User: How does a small helical binder fit a surface that mixes acidic side chains with exposed aromatic and aliphatic ones? The target is a permease from Actinomycetes, possibly just one domain.

Target: MAEIEFASPRFRYRDASDPYLASDDIVEYTVRLSGNGLVAEVLVLSHDTAGAGLPAFLERLGEDFRGWDGTRMWVNSDRDLGVEATWSSRGHVDLRWWITPSLYDKWSAAVVVQVEAGAEMSALAHELSSFFAL

Starting 80-residue minibinder: SMTLAAKVREAAKTGELPGWLEQFEKYDREQHIRVVKRLRMALIQNPDLREQVRAYFANDAKNPELKAAMLDILDDLAAE

A model of the two together, with the target as the first chain:
Amino acid sequence: MAEIEFASPRFRYRDASDPYLASDDIVEYTVRLSGNGLVAEVLVLSHDTAGAGLPAFLERLGEDFRGWDGTRMWVNSDRDLGVEATWSSRGHVDLRWWITPSLYDKWSAAVVVQVEAGAEMSALAHELSSFFAL
Amino acid sequence: SMTLAAKVREAAKTGELPGWLEQFEKYDREQHIRVVKRLRMALIQNPDLREQVRAYFANDAKNPELKAAMLDILDDLAAE
């Protein structure tokens, strides 16, 4: 079964050994994709405590329980994490999550995770909102 | 409480930005990932700093992968 995991969130605070990096509302975390024959992980930054709008994007998908045509998309500011949402059958949404390293390595990976429209999607949005708020 | 964007803008105003960018190049590879991400946001918020940062990475940068990444970012931002 294909999965996405958001893990190890932390605030980036002023580091005594690194006086040039500022402490602000940046949340650092990892995103891991897994599936049969695939494991991929990248370091990701959210430049705010609201996940750069990812939980809000998912909440809006949950509000549209009657479905939609085409693909709805969210991409983070560094363009190293994104999700594409398409309506599947019987009230399900296919969330195609993709990641790519921002530096040094040149690959990308994607998995599709199916989520029920409405309450399950809203619950996912709330879980991620809590994750980014620490 | 000063954002990186505000710190970069102050360093540019005081002539310290080349020295800051040189220090950023000395970081290890994990920290380079963080610096690149934070510089991208600063350059989105401060278009007037793009030329100075581009000049540094085009002419003075010593790390070829960091140089390539930053010049690609600046090209992407200029295309917007």

Advisor: It has to cover nonpolar groups without leaving buried charges unpaired. Every structure and binding change here comes from a computer's assessment of predicted interfaces, and none is measured. Each round alters the template, the best binder so far.

User: What is the expected affinity change for the L4G/M41V variant?

Advisor: None to speak of is predicted, so the template stays. Binder L4, in helix 1, only grazes the target, as does glycine. Valine at 41 keeps methionine's contact with target H47. Binder R38 loses its salt bridge to target D24, with no evident net cost.

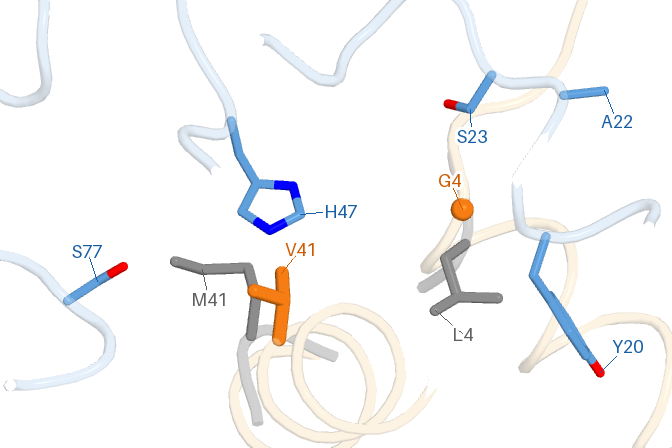
L4G/M41V near target Y20, S23 and H47, with old side chains gray, new ones orange and target residues blue. The close-ups each come from a single predicted structure, whose polar contacts are dashed; the text counts only contacts that most of the models share.

User: Does Q23W/R38I push the affinity up or down?

Advisor: Neither direction, the prediction suggests, and neither swap is kept. Tryptophan meets target Y20 as glutamine does. Isoleucine at 38 gives up a salt bridge to target D24 and a hydrogen bond to the target A22 backbone, but touches target L21 as well as I26. Nonpolar contact may offset the polar losses.

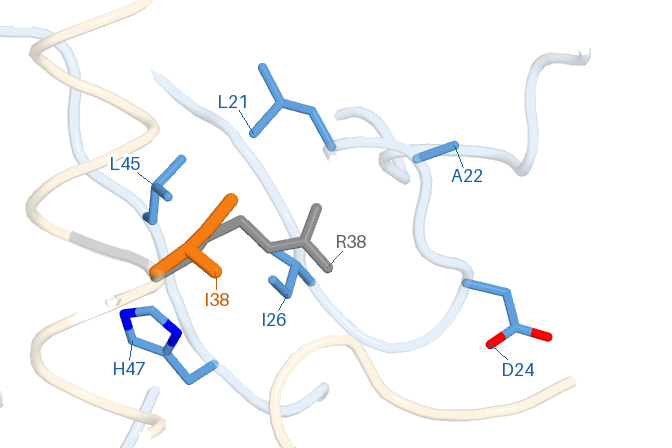
R38I beside target L21, A22, D24 and I26.

User: Does Y27K render the binder less effective at binding?

Advisor: No, it is predicted to be more effective, and it becomes the template. This loop position trades a hydrogen bond to target D18 for contact with target Y20. Binder Q23 leaves Y20, while V35 settles against it and W20 gains a backbone hydrogen bond with it. A better fit around that tyrosine may explain the gain.

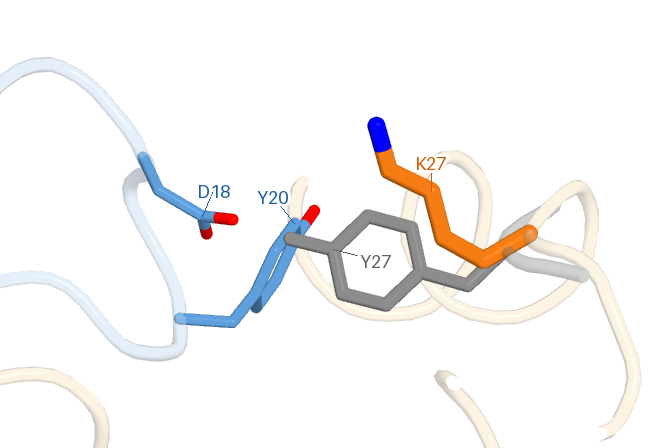
Y27K with target D18 and Y20.

User: Would E65M tighten or loosen the grip on the target?

Advisor: Loosen it greatly, by prediction, so it is dropped. Both side chains rest against target Y104 from helix 5. Binder V35 loses target L21 and binder Q23 regains target Y20, but these shifts don't explain so large a loss.

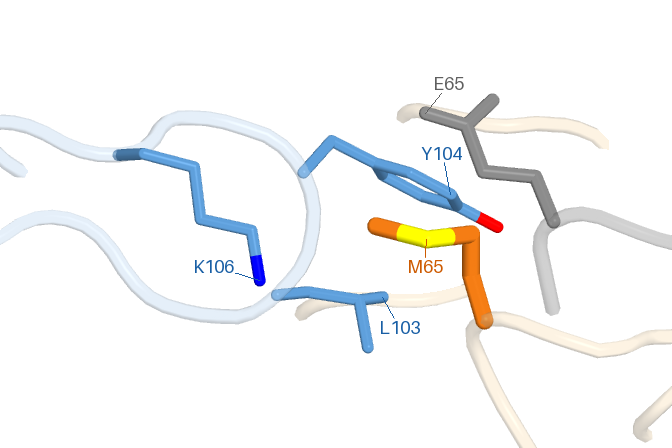
E65M near target L103, Y104 and K106.

User: Would E80Q be a gain or a loss for binding?

Advisor: Neither one, as computed, so the template holds. The terminal glutamate has no steady partner here, and glutamine merely brushes target R79. A new salt bridge from binder R29 to target D105 brings no apparent benefit.

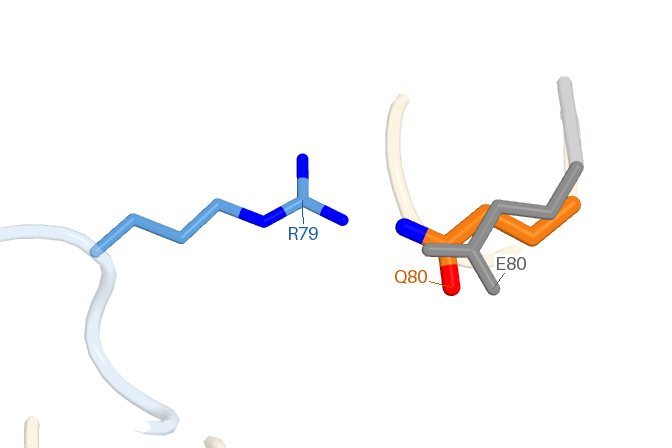
E80Q beside target R79.

User: Does F24L weaken the interaction?

Advisor: Yes, the modelled interaction weakens sharply, and F24 stays. Leucine still reaches target Y20 from helix 2, but the contacts that binder W20, K27 and V35 gain with Y20 in the Y27K round disappear. The phenyl ring may support that arrangement.

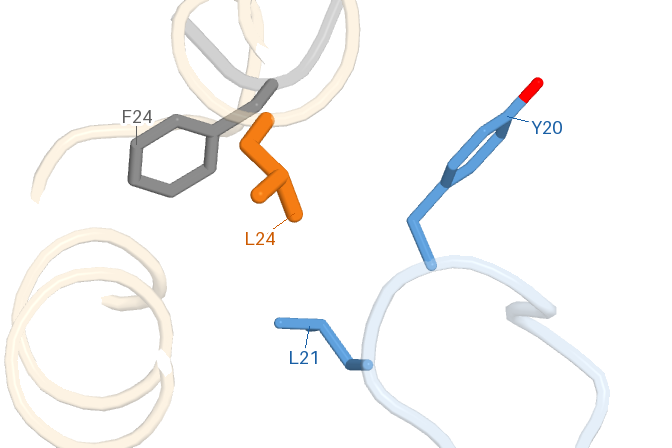
F24L with target Y20 and L21.

User: What affinity change is expected for K27A/I73Y?

Advisor: A predicted increase, making this the template. Alanine hardly reaches target Y20, while tyrosine in helix 5 lies against target L103, where isoleucine has no steady contact. The binder's N-terminus also engages: S1 hydrogen-bonds to target D15, M2 pairs backbones with target S23, and T3 meets target D24. Binder F24 largely withdraws from target Y20. Broader coverage may explain the gain, though neither swap is isolated.

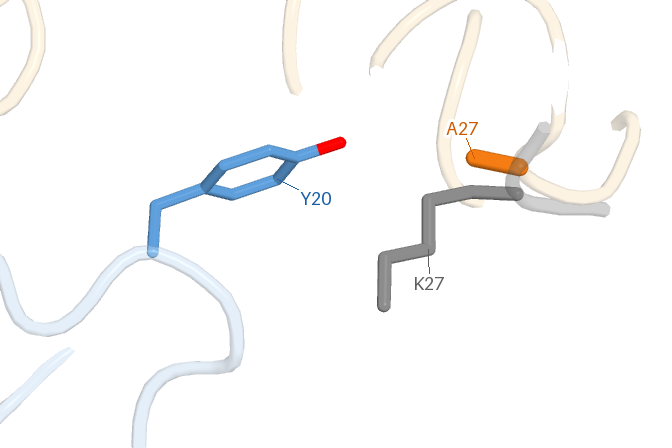
K27A beside target Y20.

User: In your opinion, does W20F move affinity up or down?

Advisor: Neither way in the prediction, so W20 remains. Either ring sits against target Y20, suggesting the smaller aromatic suffices, although binder Q31 loses touch with that tyrosine.

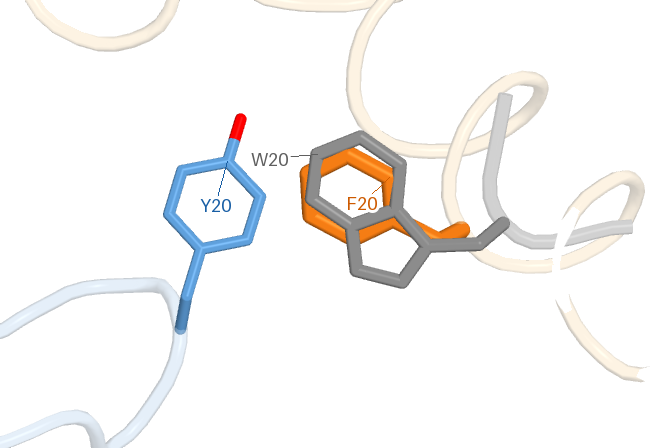
W20F next to target Y20.

User: Does R54H make the binder less effective?

Advisor: No, it is computed to be equally effective, and the template is unchanged. Neither side chain at this helix 4 position steadily contacts the target, which probably explains the indifference.

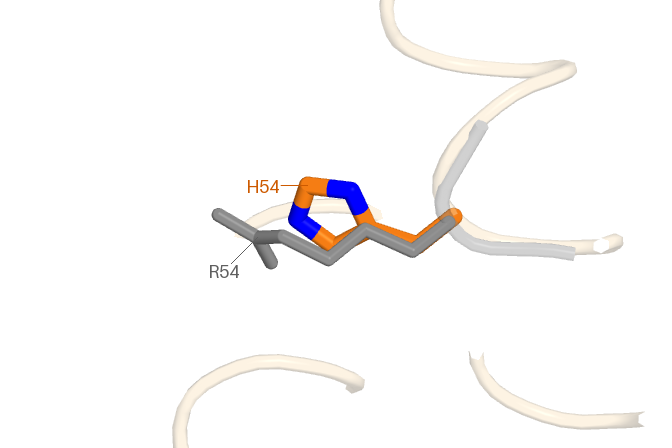
R54H, with no target residue close enough to draw.

User: Would Q31F/M70V tighten or loosen the grip?

Advisor: It is expected to loosen it, so both are discarded. Position 31 still meets target Y20, and position 70 still skims target L103. Binder R34 and R38 gain contacts, but the first three binder residues lose theirs. That release may be the cost, and either swap could cause it.

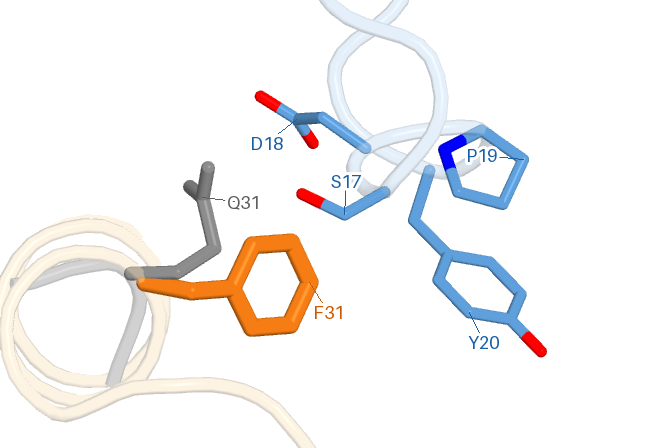
Q31F by target S17, D18, P19 and Y20.

User: Is K37E/D72Y a gain or a loss?

Advisor: A large predicted loss, with no reliable bound arrangement to inspect, so the template stands. Binder K37, in helix 3, forms salt bridges with target D78 and D80, lies along L45, and hydrogen-bonds to S102 and the L43 backbone. Glutamate would plausibly repel those aspartates. Binder D72 only grazes target K106, but its swap may contribute too.

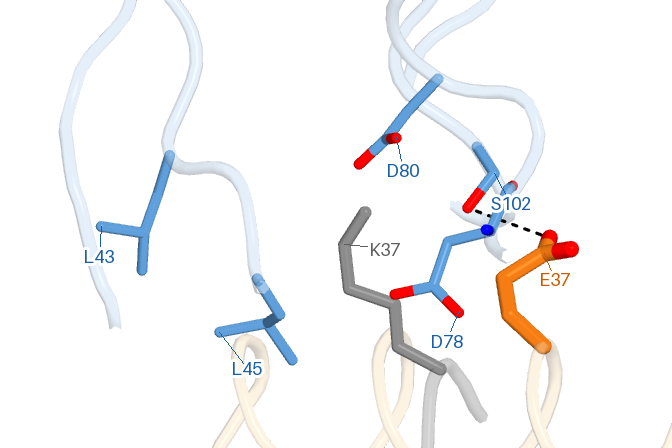
K37E among target L43, L45, D78, D80 and S102.

User: Does R29I/E65M weaken the interaction?

Advisor: No, the computed interaction is essentially unaffected, and neither swap is adopted. Both positions keep contact with target Y104, though binder R29's salt bridge to target D105 goes. The earlier E65M penalty therefore seems to depend on context, either the template or the accompanying swap.

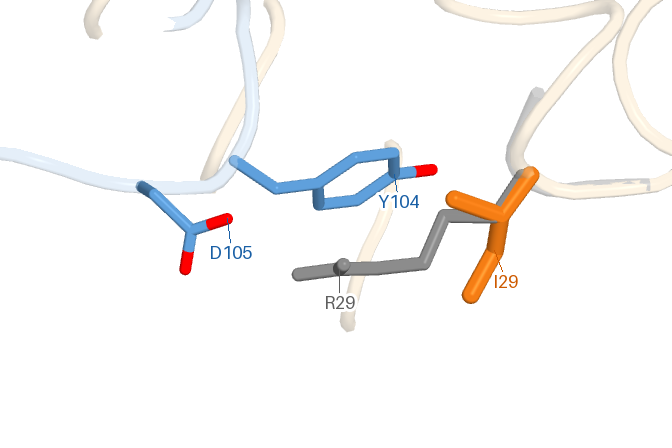
R29I with target Y104 and D105.

User: How is affinity expected to change with R29M/R34I?

Advisor: A decrease is predicted, so both arginines stay. Methionine keeps target Y104 but loses the D105 salt bridge. Isoleucine at 34 keeps target L43 but loses Y13 and the E28 salt bridge. Since the previous round tolerates losing R29, position 34 is the likelier cause, though it isn't tested alone.

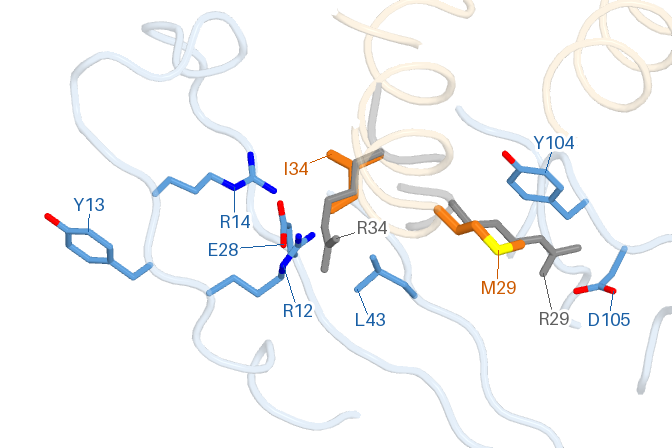
R29M/R34I near target Y13, E28, L43, Y104 and D105.

User: Would you say L4F pushes affinity up or down?

Advisor: Down, as modelled, so L4 is retained. In this template leucine touches target Y20 and makes a backbone hydrogen bond with target D24. Phenylalanine only skims target A22 and D24, and the first three binder residues lose their partners. The ring may be too bulky for the seated N-terminus.

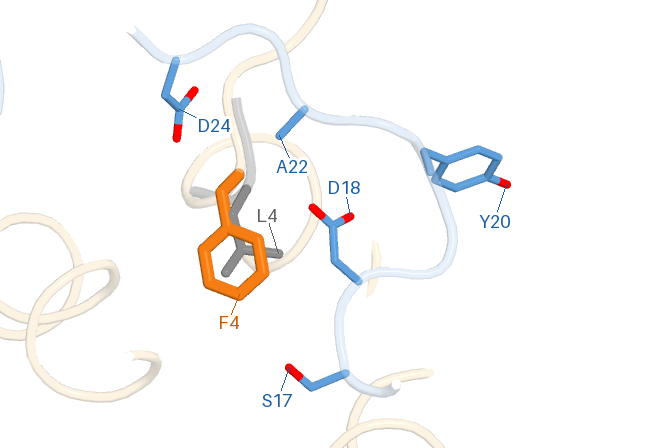
L4F near target Y20, A22 and D24.

User: Does F24V/R34K leave the binder less effective?

Advisor: Yes, less effective by prediction, and the pair is dropped. Valine contacts target Y20. Lysine preserves the target E28 salt bridge and L43 contact but misses Y13, while binder S1 and K7 lose hydrogen bonds. Charge alone may not replace arginine, though F24V could equally be responsible.

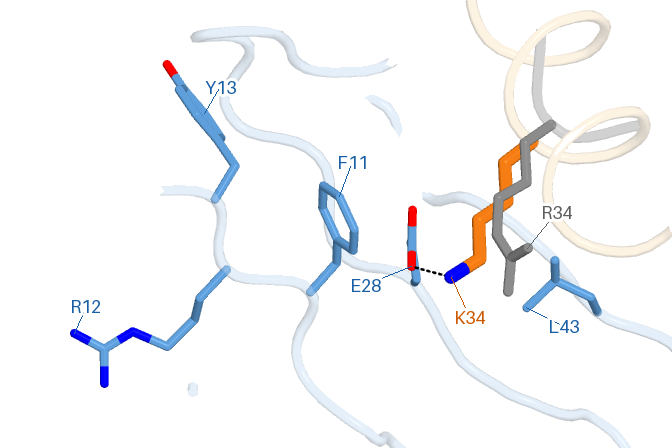
R34K with target R12, Y13, E28 and L43.

User: Would M2K/H32Q tighten or loosen the hold?

Advisor: Likely neither, the prediction says, so the template persists. Position 2 bonds to target S23 through its backbone, which lysine also supplies. Glutamine at 32 keeps the hydrogen bond to target Y104 without histidine's packing, and that may be enough.

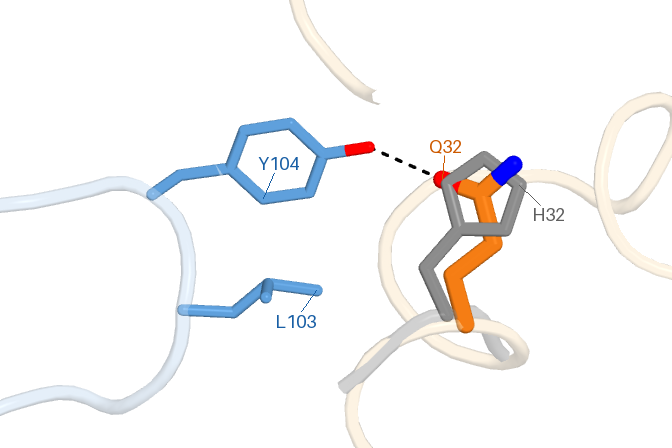
H32Q beside target L103 and Y104.

User: Which design comes out best, and what does this target want?

Advisor: The K27A/I73Y template, which is Y27A/I73Y relative to the start. It is predicted to bind far better than the starting design, with a confidently modelled interface.

Final sequence: SMTLAAKVREAAKTGELPGWLEQFEKADREQHIRVVKRLRMALIQNPDLREQVRAYFANDAKNPELKAAMLDYLDDLAAE

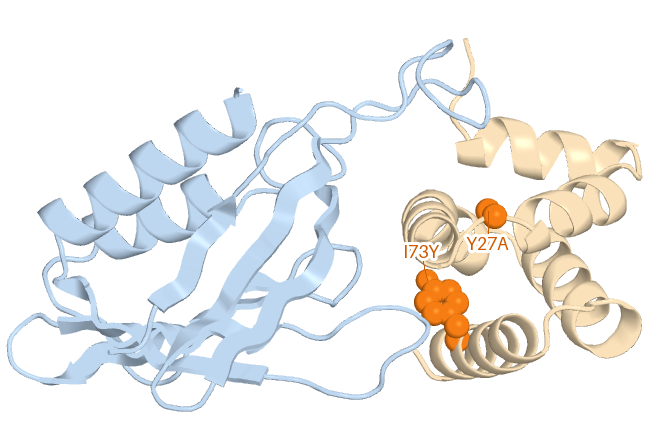
The final complex, target pale blue and binder pale orange, with the Y27A/I73Y side chains as orange spheres.

The predictions favor a helix 3 that meets target acids with long, positive side chains, especially K37 at target D78 and D80, and probably R34 at target E28, although both inferences rest on paired swaps. They also favor covering two nonpolar patches: binder L4, W20, Q31 and V35 surround target Y20, while binder I33, V36, A69 and Y73 cover target L103 and Y104. A small residue at 27 together with tyrosine at 73 suits this arrangement, as does an N-terminus lying against the target.

Binder positions 2, 20, 32, 54 and 80 tolerate the replacements tried. The predictions argue against enlarging L4, shrinking F24 or making the Q31F/M70V pair, and most likely against an acid at 37 or a shorter side chain at 34. Methionine at 65 is risky, depending on its context.